Editing a minibinder against a Streptomyces anti-sigma factor antagonist

Our target is an anti-sigma factor antagonist from an unclassified Streptomyces. The site we are looking at is a patch of loops and neighbouring helices, where acidic side chains lie among exposed hydrophobic ones.

Here is the target: MRRSVATIEVDEDERGPWTVFRVQGELDLVTSPRIRRRVHAAVAGGRHDLVMDLSGVRFCDSSGVGVLVASRRLLRSCGGRLRLILPEAGEGHVARVLAALGVQRLFEVYEDVDGALAGPSH

And here is the starting minibinder, 72 residues long: GREEALRAYRRAKRLYIRFFDRYYDSPGFLEVEEAFQDFVDAVADFLRNGDDRSYRRYRRALRRFRRALRRQ

In silico complex, binder last:
Amino acid sequence: MRRSVATIEVDEDERGPWTVFRVQGELDLVTSPRIRRRVHAAVAGGRHDLVMDLSGVRFCDSSGVGVLVASRRLLRSCGGRLRLILPEAGEGHVARVLAALGVQRLFEVYEDVDGALAGPSH
Amino acid sequence: GREEALRAYRRAKRLYIRFFDRYYDSPGFLEVEEAFQDFVDAVADFLRNGDDRSYRRYRRALRRFRRALRRQ
Repeated sequence: MRRSVATIEVDEDERGPWTVFRVQGELDLVTSPRIRRRVHAAVAGGRHDLVMDLSGVRFCDSSGVGVLVASRRLLRSCGGRLRLILPEAGEGHVARVLAALGVQRLFEVYEDVDGALAGPSH
Repeated sequence: GREEALRAYRRAKRLYIRFFDRYYDSPGFLEVEEAFQDFVDAVADFLRNGDDRSYRRYRRALRRFRRALRRQ
């Protein structure tokens, strides 16, 4: 049988003390466990400062936001930080869901990865 | 069980995406959006707990979502 094509791709890169996850595709009920596992693995490896670049996410539901909230809680419990890049305003669905769920108020949000890497003392 | 709930989720997501693509600025969109996200939460709860209460919760949420779509 033909194998399923993943609806999410996650690239991981280390930039100084930060681990950068670049997420592309759909962050939802089916795919959010993969993000959760990647965050847990990073924390288990001693990496407690994460940037999650969601600029390539084209669908998000409440499970997707839920894994971001859980990741923030986990990182803060070990003295770490979570910083986000969101899809640009003007994308209909993803921007609307994230705004409705208060992501800008709950998280540190940046325009791009370079901006998120500035100020690593947080 | 689990497989049935995932099929329900995938179908609901397809319907939601089609609705969003065409009607995202319509007066009824917020009702559909809220119903969809409530359904997603209920399915997630059922996949975690798997008990009769969470099963009934997700089935009710699915009915509400379908009803919200039909009103549009």

The binder's first helix sets Y9 against target D28, L29, V30 and D61, and pairs K13 with target E26 and D28. Further along, it covers target F59 and H93. The second helix runs past target R96, S62, D61 and L29.

Nothing here is measured: the structures are computed, and each edit's effect is inferred from a prediction of the interface. Every step edits the best design so far, which we will call the incumbent, and is compared with it.

We begin with Y24Q, in the loop after the first helix, and A44Y, in the second helix. The predicted effect is about neutral. Glutamine keeps the tyrosine's backbone hydrogen bond to target R96, a bond that needs no particular side chain. Y44 rests against target L29, which alanine only grazed, while binder Y9 loses its hydrogen bond to target D28. The starting design remains the incumbent.

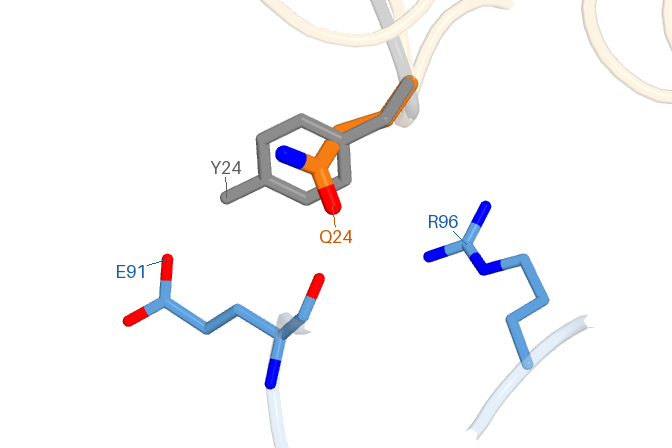
Y24Q beside target E91 and R96, with the old side chain in gray, the new one in orange and target residues in blue. Throughout, dashed lines are the polar contacts of just the one model drawn; the text follows the consensus of the predictions, so the two can differ.

Next come F29Y and V40E, both in the second helix. This variant scores far below the incumbent and cannot be placed reliably on the target. Binder F29 lay against target R96, and V40 against target D61. Putting a carboxylate beside that aspartate is a likely source of repulsion, although the tyrosine may share the blame.

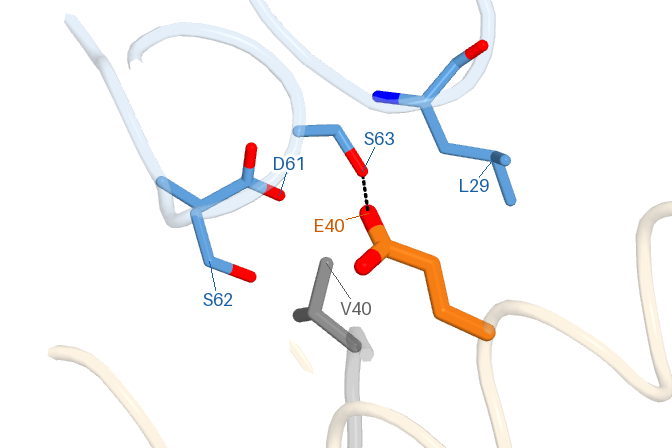
V40E with target L29, D61, S62 and S63.

Now take D25N in the loop and E34L in the second helix. The pair is predicted to boost binding. Position 25 has no lasting contact before or after, but L34 settles against target A100, where glutamate had no stable partner. Binder Q37 adds a backbone hydrogen bond to target S62 and contact with L101, and binder Y24 now leans on target R96. In exchange, the hydrogen bonds from binder Y9 to target D28 and from binder Y16 to target H93 disappear, as does binder F20's contact with target G92. Better hydrophobic cover of the target helix plausibly explains the gain, and both edits are carried forward.

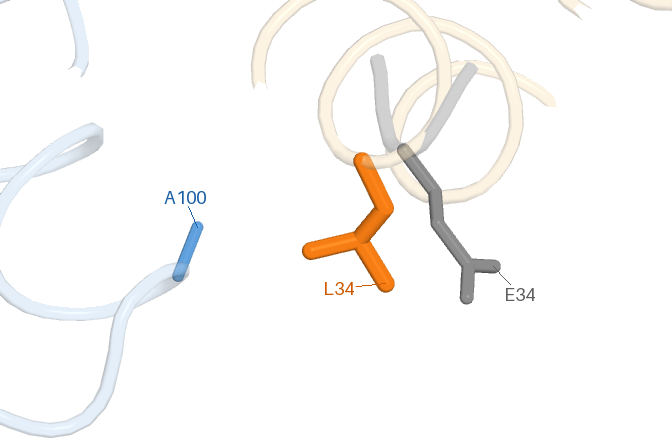
E34L next to target A100.

On this new incumbent we try Y9F in the first helix and Q37E in the second. The predicted effect is strongly negative, with no dependable binding arrangement. Phenylalanine lacks the hydroxyl that Y9 offered target D61. Glutamate, meanwhile, brings negative charge to where a neutral amide touched that same aspartate and bonded to the backbone of target S62. Either could be costly.

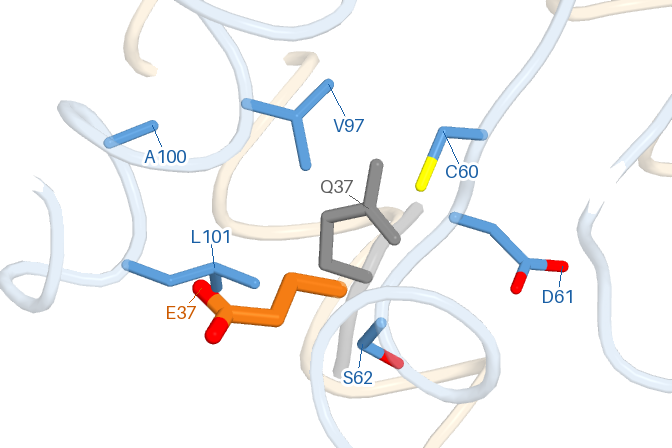
Q37E laid onto the earlier design's pose, with target C60, D61, S62, V97, A100 and L101.

Y9R and Y16A replace two tyrosines of the first helix. The result is predicted to bind far worse, and its position on the target is uncertain. Y9 covered target L29 and V30, and Y16 covered target F59 and H93. Arginine might seem suited to the nearby acids, but it is a poor copy of a ring, and alanine is much too short to replace one.

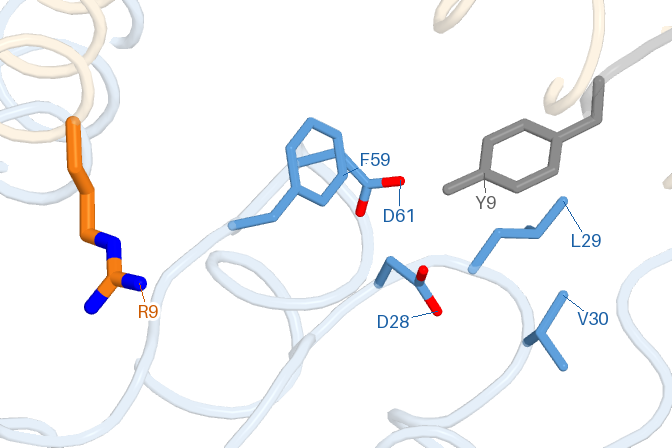
Y9R superposed on the earlier design's pose, with target D28, L29, V30, F59 and D61.

In the second helix, we combine L30V with V43Q. Together they score far below the incumbent. Binder L30 only brushed target A100, and valine makes no lasting contact. Q43 still meets target L29, as V43 did, so the contacts hardly explain so large a drop. One possibility is the cost of burying a polar amide against leucine.

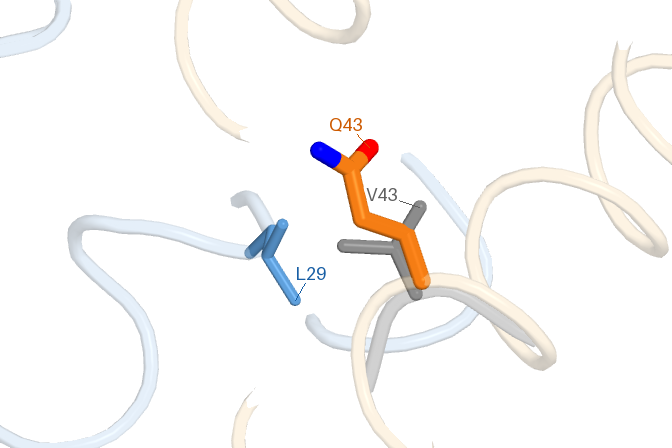
V43Q beside target L29.

The next step pairs Y9F with Y16A. It is predicted to diminish binding sharply, leaving no trustworthy complex to inspect. A ring survives at position 9 this time, but it cannot hydrogen-bond to target D61, and the ring that lay on target F59 and H93 is gone. Neither edit has appeared alone, so we cannot divide the loss between them.

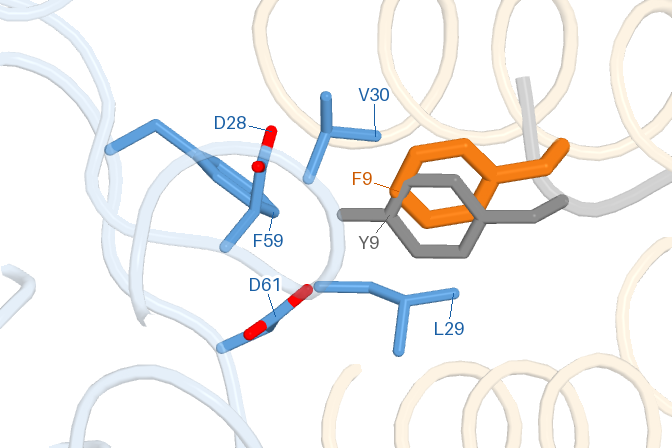
Y9F among target D28, L29, V30, F59 and D61.

With V40N and A44Y in the second helix, the design again scores far below the incumbent. No reliable placement emerges. A44Y was tolerated in our opening step, on a different background, so suspicion falls on the loss of valine against target D61. Asparagine is uncharged, which suggests that repulsion is not the whole story at position 40 and that a compact nonpolar side chain fits best.

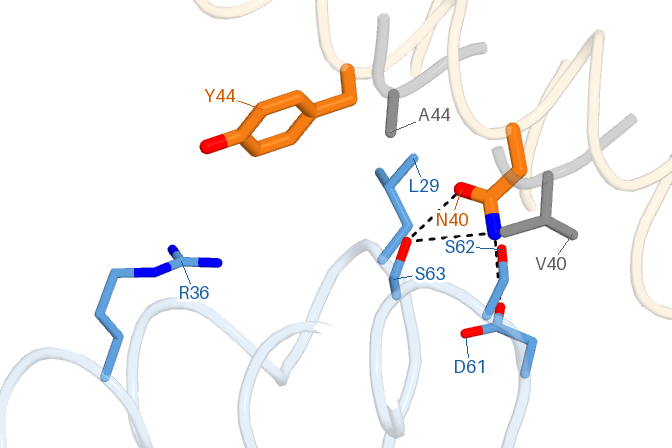
V40N and A44Y with target L29, R36, D61, S62 and S63.

Now consider Y16R in the first helix and F36L in the second. The predicted effect is large and negative, and the new contacts cannot be read with confidence. Both original rings pressed on target F59, with Y16 also reaching target H93. That phenylalanine may need broad aromatic neighbours, which arginine and leucine do not supply.

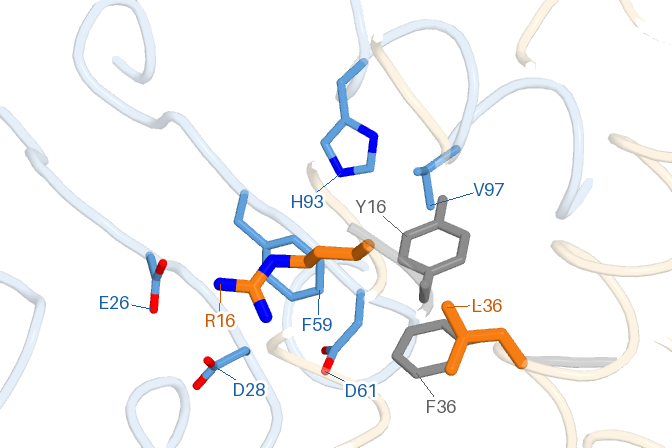
Y16R and F36L laid onto the earlier design's pose, with target E26, D28, F59, D61, H93 and V97.

We turn to I17K and F20Y, both in the first helix. This design is predicted to bind better. Lysine keeps isoleucine's contact with target F59, presumably through its hydrocarbon stem, and adds a salt bridge to target E26. Tyrosine keeps phenylalanine's contacts with target H93 and R96, and adds hydrogen bonds to the H93 backbone and to R96. Each edit adds polar bonding without giving up packing, so either could be responsible. Both enter the incumbent.

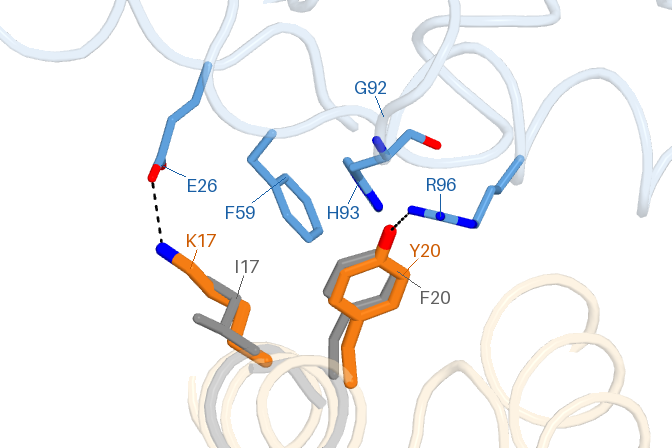
F20Y and I17K with target E26, F59, G92, H93 and R96.

Then comes Q37N, with Y55E in the third helix. The variant scores below the incumbent. Position 55 has no regular partner on the target in either form. N37 still hydrogen-bonds to target S62 but, being a methylene shorter, loses glutamine's packing against target D61 and L101. That lost reach may outweigh a new contact between binder Y9 and target D28.

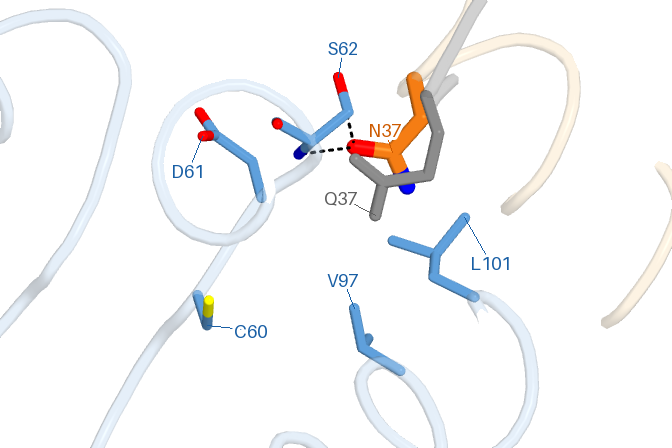
Q37N with target C60, D61, S62, V97 and L101.

Here Q37N is joined by K17I, which restores the original isoleucine. Predicted binding is much worse. I17 stays on target F59 but cannot form the salt bridge to E26, while N37 again holds only target S62. Binder F29 picks up contact with target R96. The drop is larger than in the previous step, which suggests that the lysine's charge is useful.

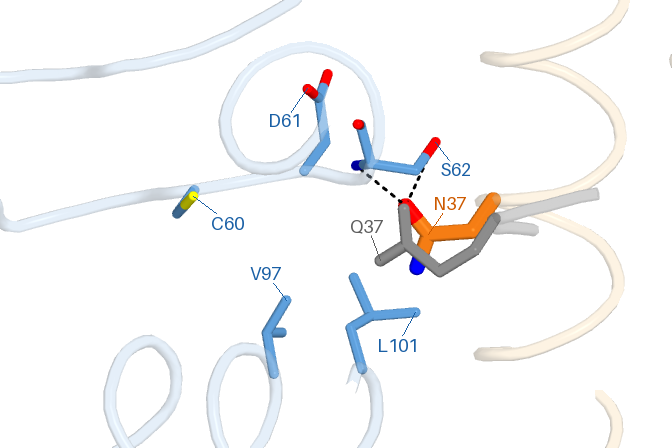
Q37N near target C60, D61, S62, V97 and L101.

Pairing Q37N with G50M, in the loop after the second helix, is also predicted to diminish binding. Neither glycine nor methionine engages the target steadily, and target R96 trades contact with binder Y24 for binder F29. The recurring feature is that asparagine keeps target S62 and lets go of D61 and L101, making it the likelier cause.

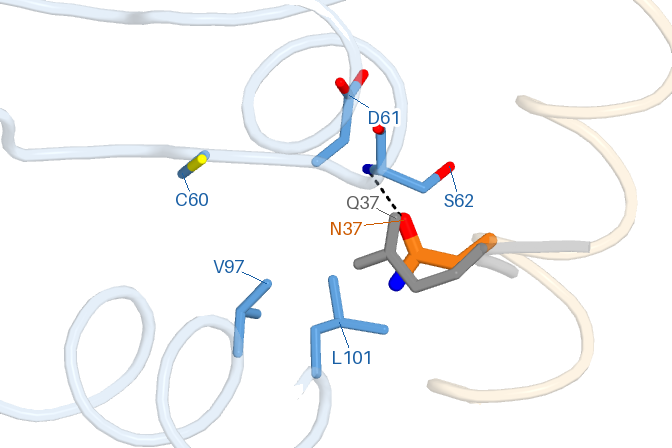
Target C60, D61, S62, V97 and L101 around the Q37N edit.

Now K17I comes with E33L in the second helix. This scores about level with the incumbent, which stays. The salt bridge to target E26 goes, but L33 nestles against target V97 and A100, which glutamate only skimmed. Binder Y9 and Y16 also regain hydrogen bonds to target D28 and H93, respectively. Gains and losses may be cancelling.

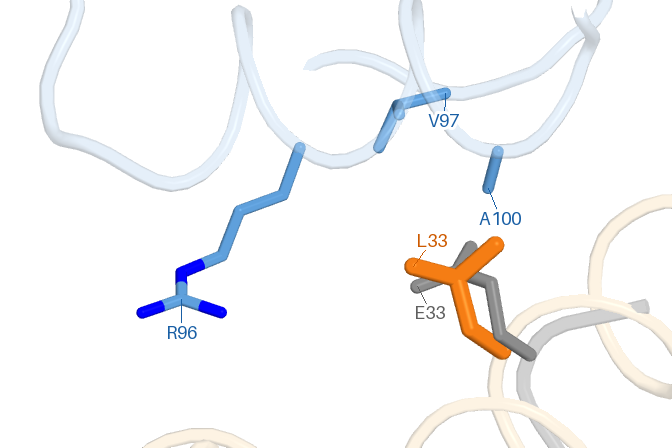
E33L beside target R96, V97 and A100.

F36A and A44R shrink one side chain of the second helix and enlarge another. They are predicted to diminish binding greatly, and no convincing arrangement is found. Alanine removes the ring that met target F59, while arginine brings bulk and charge to where a methyl group lightly touched target L29 and S63. A cavity, crowding or both could account for it.

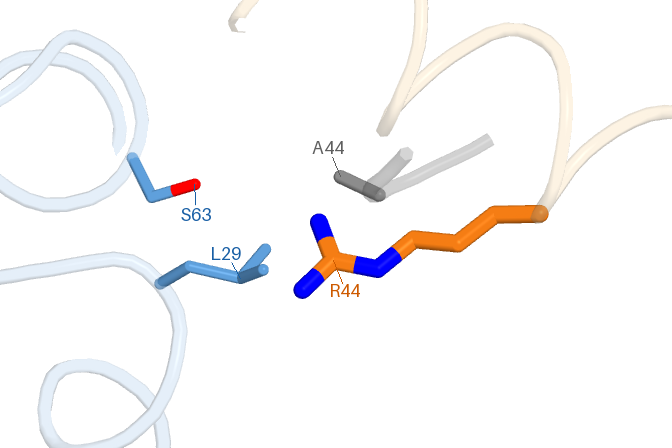
A44R superposed on the earlier design's pose, with target L29 and S63.

We revisit E33L, this time with D45E further along the same helix. The prediction is essentially unchanged, and neither edit is kept. Position 45 makes no consistent contact either way. L33 lies against target R96 and A100, binder F29 also meets that arginine, and binder Y16 hydrogen-bonds to target H93. Extra contacts, then, need not improve a prediction.

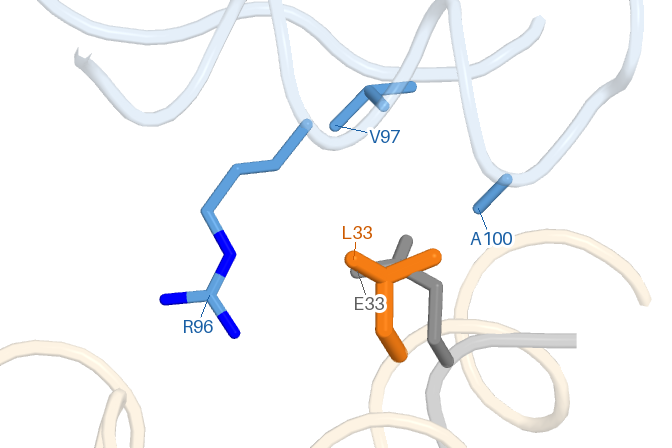
E33L with target R96, V97 and A100.

What about E33L together with Q37N? The predicted effect is roughly neutral, so the incumbent stands. N37 gives up target D61 and L101 as before, while L33 gains a firmer seat on target V97 and A100. Since the other designs with Q37N fell behind, leucine appears to compensate, perhaps by supplying another hold on the same target helix.

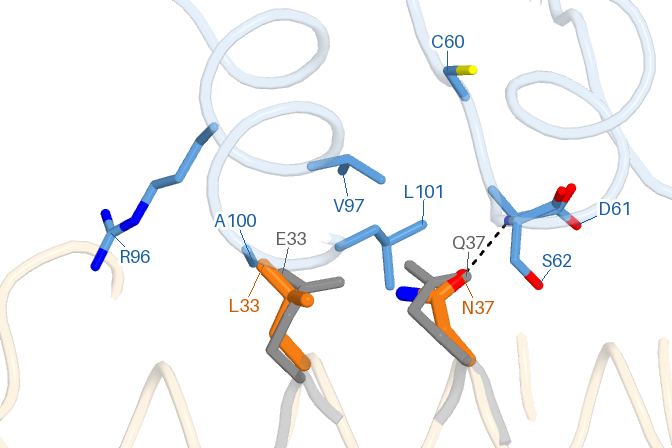
Q37N and E33L with target C60, D61, S62, R96, V97, A100 and L101.

Back at the first helix and its loop, we try Y20W and Y24Q. The design scores about the same as the incumbent and is not adopted. Tryptophan still covers target H93 and R96 but lacks Y20's hydrogen bonds. Q24 replaces packing against target R96 with backbone and side-chain hydrogen bonding, which may make up the difference.

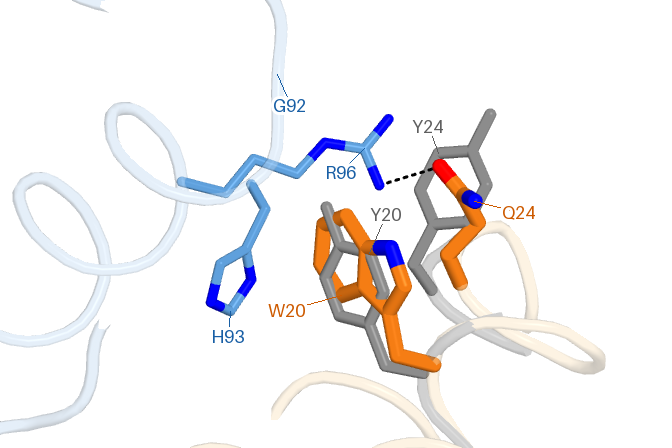
Y20W and Y24Q with target G92, H93 and R96.

The best design overall therefore carries I17K, F20Y, D25N and E34L. It is predicted to bind better than the starting design, and its interface is modelled with confidence.

Here is its sequence: GREEALRAYRRAKRLYKRFYDRYYNSPGFLEVELAFQDFVDAVADFLRNGDDRSYRRYRRALRRFRRALRRQ

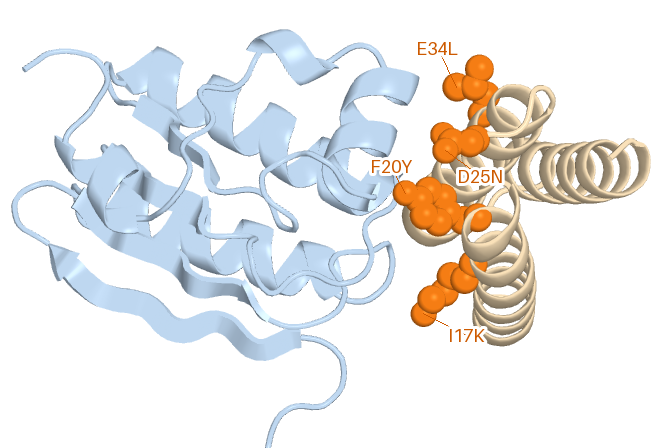
The whole final complex, with the target in pale blue, the binder in pale orange and the side chains that differ from the start as orange spheres.

So what does this target want? Our edits came in pairs, so the preferences at single positions are inferences. On the binder's first helix, the predictions favor side chains that combine packing with polar bonds: tyrosine at 9 for target L29, V30 and D61, and lysines at 13 and 17 that lie along target F59 and reach the neighbouring acids. They also favor aromatic rings at 16 and 36 around target F59, and a ring at 20 against target H93 and R96.

On the second helix, they favor leucine at 34 against target A100, and glutamine at 37, long enough to touch target D61 and L101 while bonding to S62. Compact nonpolar residues suit 40 and 43. Binder D41 bonds to target S62 and binder L47 covers target L29, though these, like binder K13, were never varied. Leucine at 33 seems to cushion losses without bringing a gain of its own.

The predictions argue against stripping the rings around target F59, replacing binder Y9, placing acids at 37 or 40 beside target D61, making 40 or 43 polar, and shortening 37 without compensation. What they favor is keeping that central packing intact and adding well-matched contacts around its edge.